How can a binder grip a surface where oily side chains sit among acids and bases? The site on this DUF86 domain-containing protein from Flexistipes is mostly helical, with a histidine-bearing loop. A partner has to cover nonpolar atoms without leaving buried charges unpaired.

Target sequence: MGKIDINFTLDFILKSIDLIEKRFSDINSGEDFLKNDENLEKFDSISMRLQAIGENIKNLYKNNPEILESIASRDYWSSIIKMREIISHHYINIDAGIVYDICKNELVELKEKIIEIKKRDRS

Starting minibinder, 87 residues: GEEEREKFIKEFEEELKKLEGNFTEETIEKLAKEFKEKFKELIKKNPSYRFAFLVLKDMYLVLKKYGVSEELIEDFINAQVMAVLEQ

Predicted complex (target, then binder):
């Protein structure tokens, strides 16, 4: 994967995290996602973005594992990639509690790691 | 709406049937590219994430009904998710 393609992928991930955070900002539990049509739109859009993040990390890891492994352990990146699998396997019944926990607990750390990768790649 | 979604899924199922069980990386990738473009046009007419998600769910269920492997289903669905997010 070339340098321009890597940077495009990292920017897509950062933009996706920002959009998730904006939509998540007024969600206070997994149950909140399901309470009305407006929140269901947030749930569906966030779920698609998480899946896309997981797929993009999977592809980046497949093609350029050294970029990711220099920042965090293999186990960390595997957990991000597995988040994609969980959401994909449950399209019929995506667990709103699991999506809530990912948004609440995982995105800040992921964002910081992607920013650090971009800093190192510029040198 | 619902009528456009039903027509789209019916067309998708008919194209999948034409493969007569020959579900390989090549055949599923070709189908995914074709339906990515059709899906983009469908969601332009119905621009909601709920609508897009329901179509994705229907396509997932059709693929599973015909015995497409989970790996190929994931590849197919991911292409369609990108169609939504590229809007």
């Amino acid at each position: 994967m070339g340098k321009i393609d890597i940077n495009f992928t990292l920017d897509f991930i950062l933009k996706s995290i920002d959009l998730i955070e904006k939509r998540f900002s007024d969600i206070n539990s997994g149950e909140d996602f399901l309470k009305n049509d407006e929140n269901l739109e947030k749930f569906d859009s966030i779920s698609m973005r998480l899946q896309a993040i997981g797929e993009n990390i999977k592809n980046l890891y497949k093609n350029n594992p050294e970029i990711l492994e220099s920042i965090a352990s293999r186990d960390y990146w595997s957990s991000i990639i597995k988040m994609r699998e969980i959401i994909s396997h449950h399209y019929i019944n995506i667990d709103a509690g699991i999506v809530y926990d990912i948004c609440k607990n995982e995105l800040v750390e992921l964002k910081e790691k992607i920013i650090e990768i971009k800093k190192r790649d510029r040198s | 709406g619902e009528e456009e979604r039903e027509k789209f899924i019916k067309e998708f199922e008919e194209e999948l049937k034409k493969l007569e069980g020959n579900f390989t990386e090549e055949t599923i990738e070709k189908l995914a590219k074709e339906f990515k473009e059709k899906f983009k046009e469908l969601i332009k007419k119905n621009p909601s994430y709920r609508f897009a998600f329901l179509v994705l769910k229907d396509m997932y269920l059709v693929l599973k009904k015909y015995g497409v492997s989970e790996e190929l289903i994931e590849d197919f669905i991911n292409a369609q998710v990108m169609a939504v997010l590229e809007q």

All structures and outcomes here are computed predictions, and none is confirmed by experiment. Each trial changes the binder and is compared with the reference, the best design so far.

## Trial 1

What does I77V do in helix 4?

Result: It ties with the reference in silico and is not kept. I77 rests against target Y91, whereas the shorter valine only grazes target Q51, so that packing seems dispensable.

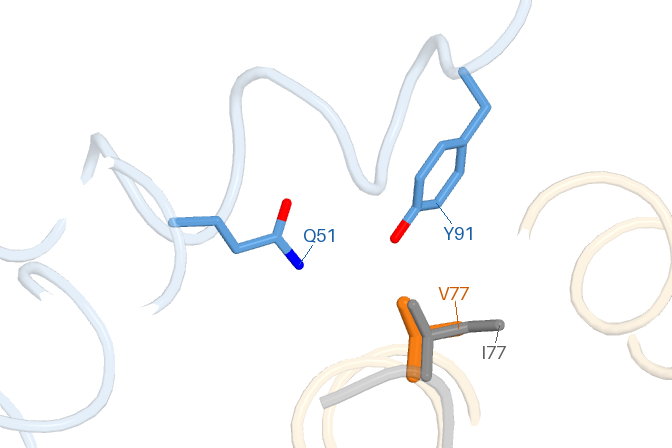
I77V near target Q51 and Y91, with the old side chain gray, the new one orange and target residues blue. The close-ups each come from a single predicted structure, whose polar contacts are dashed; some don't hold up in repeat predictions, and the text doesn't count them.

## Trial 2

How does Y60E, in helix 3, compare?

Result: The two designs are about level by the score, so the reference stays. Position 60 trades packing on target Y91 for a hydrogen bond to target S88. Binder K57 gains a bond to the backbone of target I87, while binder F53 loses target I94. Gains and losses may cancel.

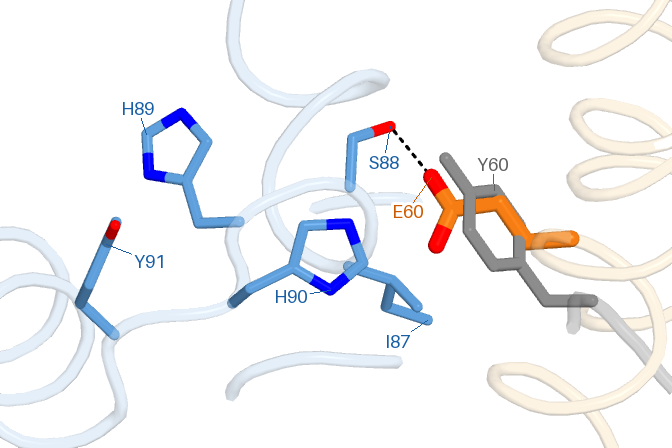
Y60E beside target residues I87 through Y91.

## Trial 3

What follows from R50L+F53E in helix 3?

Result: The pair underperforms in silico and cannot be placed reliably. R50 had a salt bridge to target D44, and F53 lay against target D44, M48, Y91 and I94. Removing a positive charge and adding a negative one near that aspartate is plausibly unfavorable.

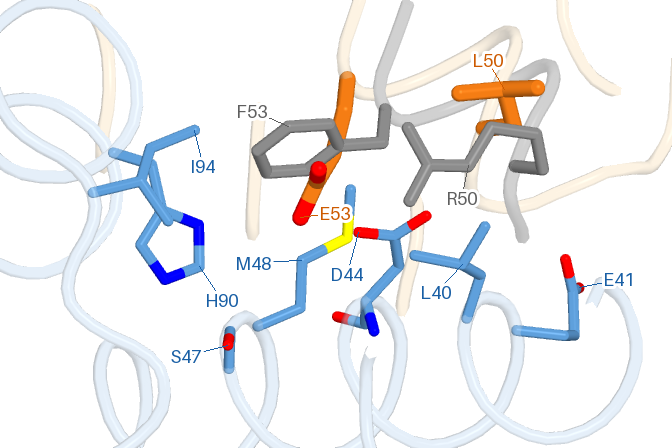
R50L+F53E with target residues including E41, D44 and M48.

## Trial 4

Does L61I, in helix 3, make a difference?

Result: Hardly any by the score, and the reference stands. Neither isomer keeps steady contact with the target, although binder E74 gains packing against target E85.

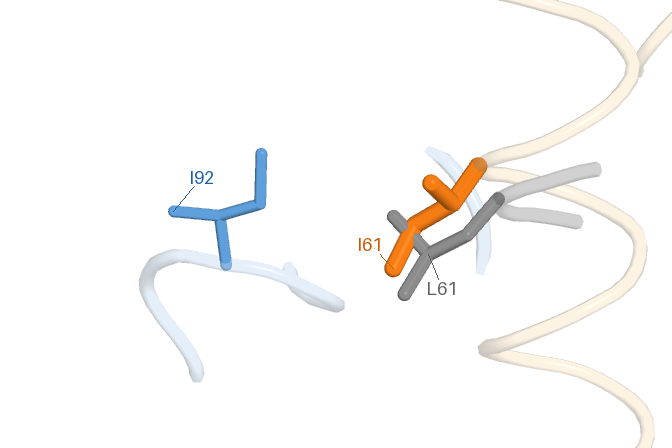
L61I with target I92.

## Trial 5

How does S48D+N78R fare, spanning a loop and helix 4?

Result: It is far inferior by the score, with no dependable binding geometry. S48 brushed target E41, which aspartate might repel. N78 sat against target E55, where arginine suits the charge but may be too long. Neither effect is isolated.

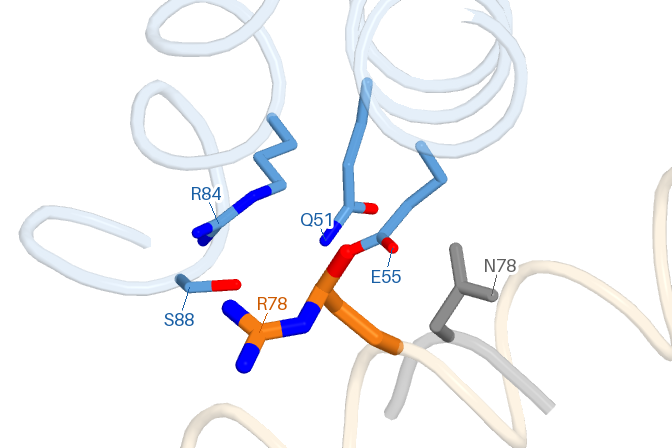
N78R with target Q51, E55, R84 and S88.

## Trial 6

What about Y49F+F53I+L85H, across helices 3 and 4?

Result: This combination underperforms in silico. Binder positions 49 and 50 both lose backbone hydrogen bonds to target E41, and I53 lacks the old contact with target Y91. H85 adds target F12 but sets a polar ring against target M48. Any of these could contribute.

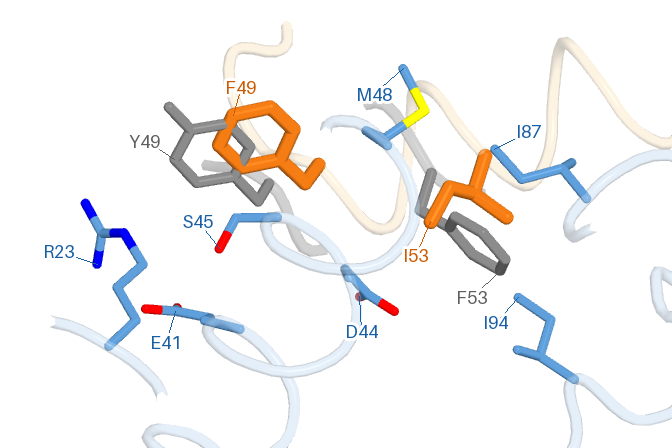
Y49F+F53I with target residues including E41, D44, M48 and I94.

## Trial 7

Where does Y60Q+N78H+L85K rank?

Result: It underperforms badly in silico, and its placement is uncertain. The original residues touched target Y91, E55 and the M48/R49 pair, respectively. Lysine is one suspect, since it would bring a positive charge beside that methionine and arginine.

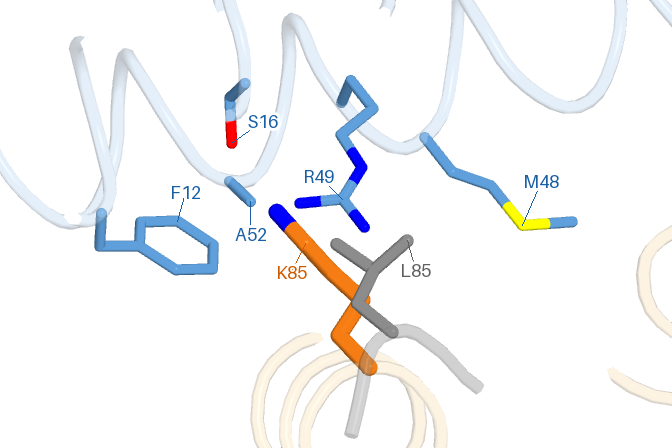
L85K laid onto the earlier design's pose, near target F12, M48 and R49.

## Trial 8

What happens with I77V+V81Y in helix 4?

Result: The variant is much inferior by the score and finds no reliable pose. I77V alone was neutral, which points to V81Y. Valine fits against target M48, where tyrosine probably demands too much room.

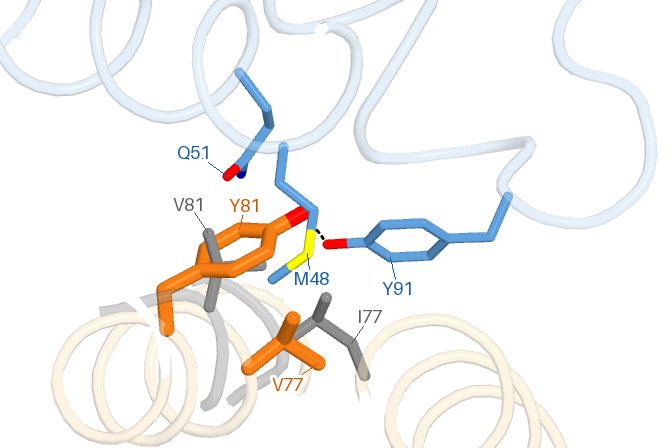
I77V+V81Y with target M48, Q51 and Y91.

## Trial 9

How does the design respond to Y49F+E74R?

Result: It underperforms sharply in silico, leaving no trustworthy complex. E74, in helix 4, had a salt bridge to target R84 and a hydrogen bond to target S88, so arginine may introduce repulsion. Y49F, beside target E41 and S45, could share the cost.

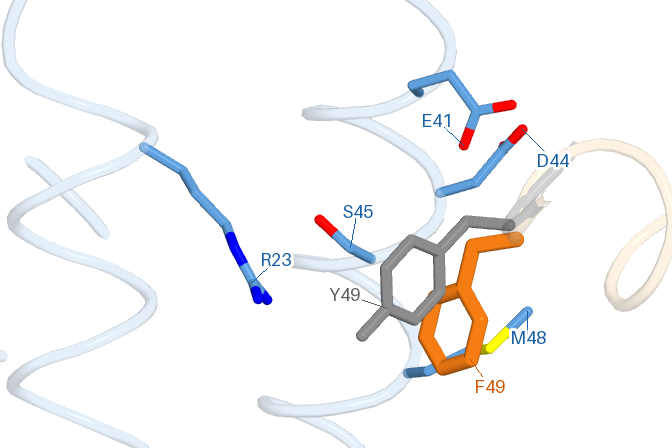
Y49F laid onto the earlier design's pose, near target E41, D44 and S45.

## Trial 10

What is the effect of R50G+V81P?

Result: By the score it is far inferior, and its position on the target is unresolved. Glycine cannot form the salt bridge to target D44, and proline may distort helix 4 where it meets target M48. Both residues also tend to destabilize helices.

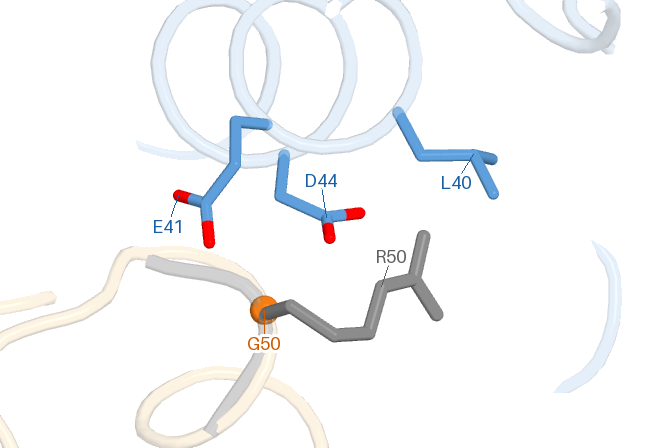
R50G laid onto the earlier design's pose, with target L40, E41 and D44.

## Trial 11

What does F53G do in helix 3?

Result: It greatly outperforms the reference in silico and replaces it. The ring's packing disappears, and glycine only skims target D44 and M48. However, binder S48 gains a hydrogen bond to target E41, Y49 reaches target D44, and E74 meets target E85. Removing phenylalanine may let the helices settle differently, though these contacts do not fully explain so large a gain.

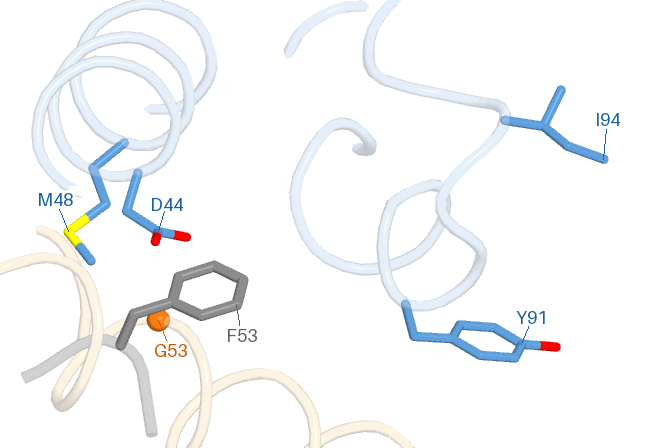
F53G with target D44, M48, Y91 and I94.

## Trial 12

With G53 in place, how does L61V+L85W fare?

Result: It is markedly inferior by the score. L61 had come to rest on target Y91, while valine scarcely reaches target I92. W85 keeps target M48 and R49, adds target F12 and S45, and hydrogen-bonds to the M48 backbone. Lost packing at 61 or crowding at 85 may outweigh these additions.

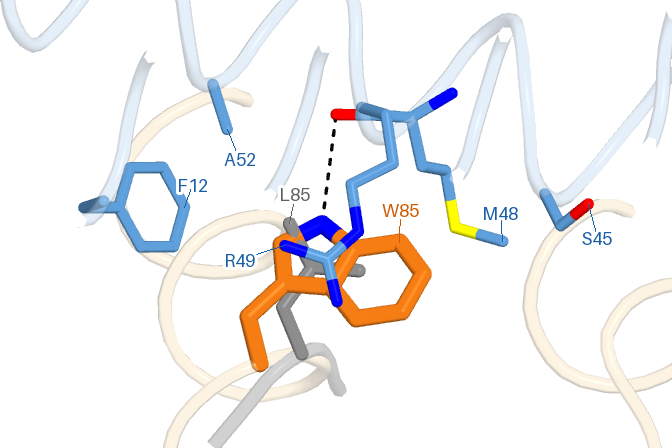
L85W with target F12, S45, M48, R49 and A52.

## Trial 13

What comes of Y60T+E74Q?

Result: The pair is superior by the score and becomes the reference. Threonine preserves packing on target S88. E74 paired with target R84 but also lay near the negative target E85. Neutral glutamine touches both and hydrogen-bonds to R84. Relief of repulsion is a reasonable explanation, although neither change is tested alone.

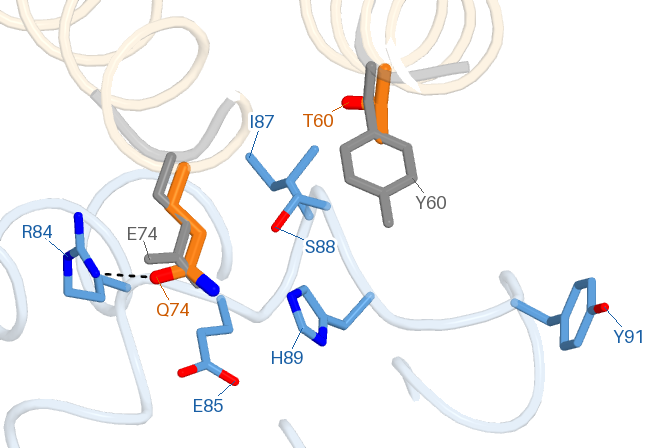
Y60T+E74Q with target residues including R84, E85 and S88.

## Trial 14

How does Y49L, in helix 3, compare?

Result: It underperforms heavily in silico, and no convincing pose emerges. Tyrosine spread across target D44, S45 and M48, with a backbone hydrogen bond to target E41. Leucine probably cannot replace that broad, flat surface.

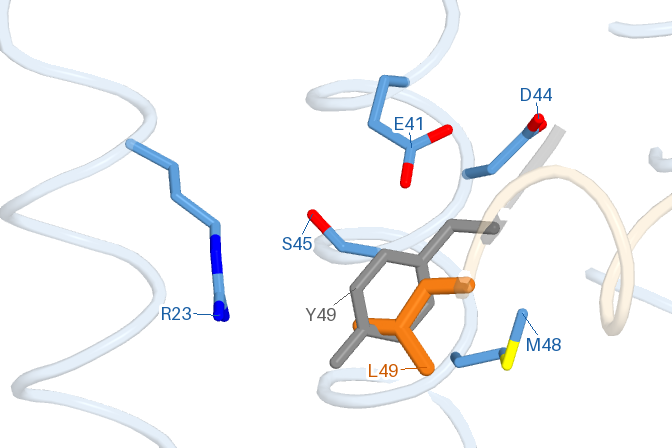
Y49L with target R23, E41, D44, S45 and M48.

## Trial 15

What does V81Y do by itself?

Result: The design is far inferior by the score. Tyrosine retains target M48 and adds a hydrogen bond to target Q51. Elsewhere, binder L56 leaves target I87, E71 loses its salt bridge to target K58, and Q74 its bond to target R84. The larger ring seems to disturb the surrounding fit, consistent with trial 8.

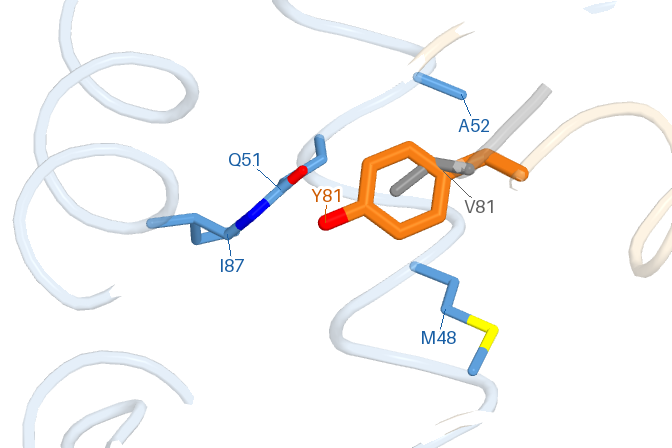
V81Y with target M48, Q51, A52 and I87.

## Trial 16

Where does M82S+L85A, in helix 4, rank?

Result: In silico it underperforms by a wide margin, with no secure placement. M82 covered target F12, and L85 lay on target M48 and R49. Shortening both likely strips away useful nonpolar packing.

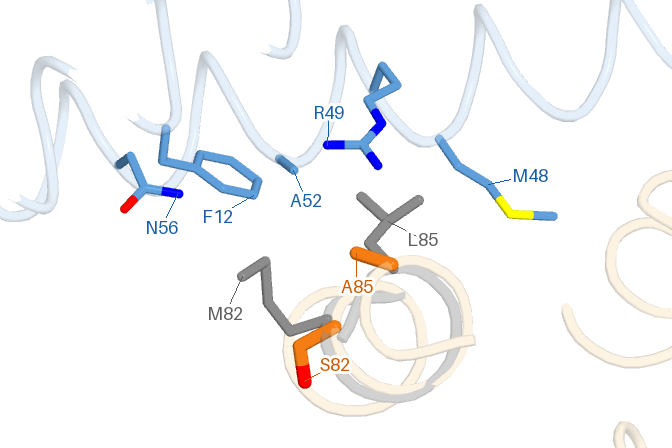
M82S+L85A laid onto the earlier design's pose, near target F12, M48 and R49.

## Trial 17

What follows from R50K+E71Q, in helices 3 and 4?

Result: This variant is greatly inferior by the score. Lysine keeps contact with target L40 and E41 but pairs with target D37 instead of D44. Q71 loses the salt bridges E71 made to target K58 and R84. Even conservative changes can break specific charge pairs, and either loss may matter.

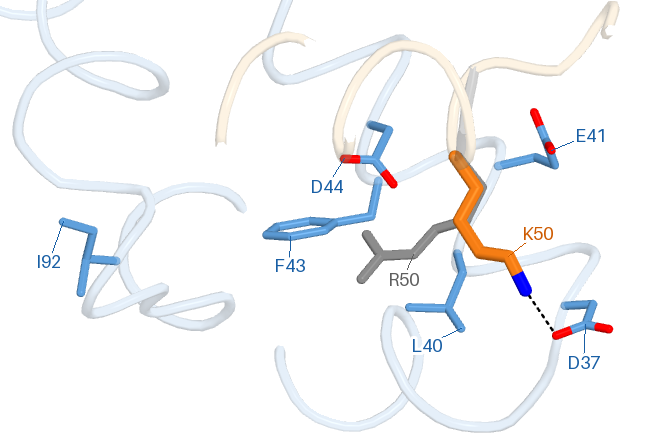
R50K with target residues including D37, L40, E41 and D44.

## Trial 18

How does G53Y+V55S+T60Y, all in helix 3, fare?

Result: It outperforms the reference in silico and is kept. Y53 lies against target F43, D44 and I87, a different patch from the original phenylalanine's, suggesting that a ring's placement matters more than its size. Y60 keeps target S88 and adds H89, while position 55 has no steady contact before or after. Binder R50 and K57 gain hydrogen bonds to target D44 and S88, though binder S48, E71 and Q74 each lose a polar link. No single change can claim the gain.

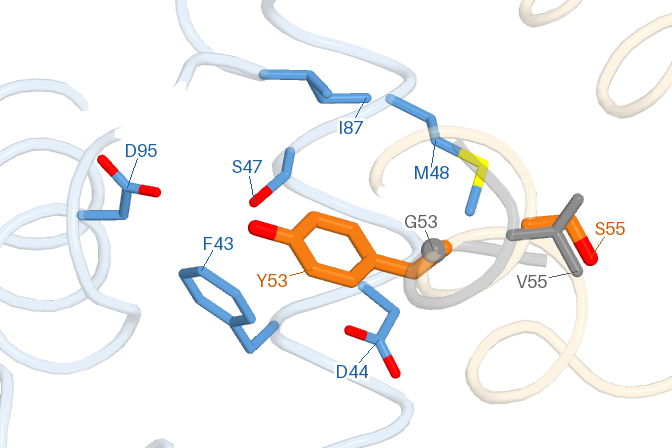
G53Y+V55S with target residues including F43, D44, M48 and I87.

## What the target wants

The best design comes from trial 18 and is far superior to the start by the score. It carries F53Y+V55S+E74Q, with tyrosine restored at 60.

Final sequence: GEEEREKFIKEFEEELKKLEGNFTEETIEKLAKEFKEKFKELIKKNPSYRFAYLSLKDMYLVLKKYGVSEELIQDFINAQVMAVLEQ

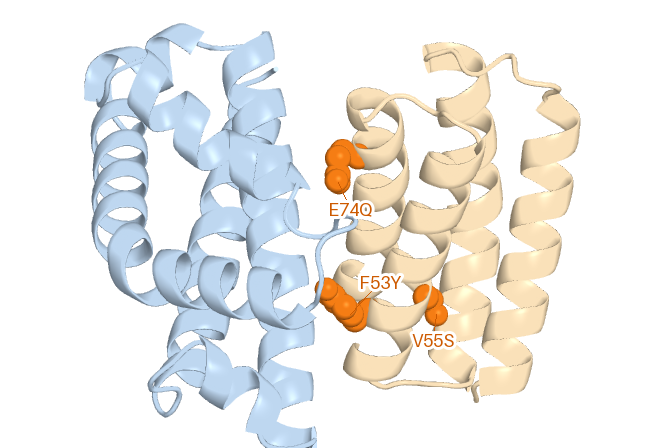
The final complex, with the target pale blue, the binder pale orange and side chains that differ from the start as orange spheres.

The predictions favor a nonpolar cover over target M48, supplied by binder Y49, A52, L56, V81, V84 and L85, with M82 on target F12. Single changes support tyrosine over leucine at 49 and compact valine over tyrosine at 81. The case for medium-sized hydrophobic residues at 82 and 85 rests on combined changes.

Around this core, the favored design pairs binder R50 with target D44 and places neutral Q74 beside target R84 and E85. Binder K57 bonds to the backbone of target S88 and H90 and pairs with target D95, while binder Y60, L61 and K64 gather on target H89. At position 53, glycine is favored over the starting phenylalanine, and tyrosine works in the company of S55 and Y60.

For predicted affinity, avoid tyrosine at 81 and leucine at 49, and be wary of replacing binder R50, E71, N78 or L85, or putting a positive charge at 74, all of which occur only in losing combinations. An added contact is worth judging by what it does to the rest of the modelled interface.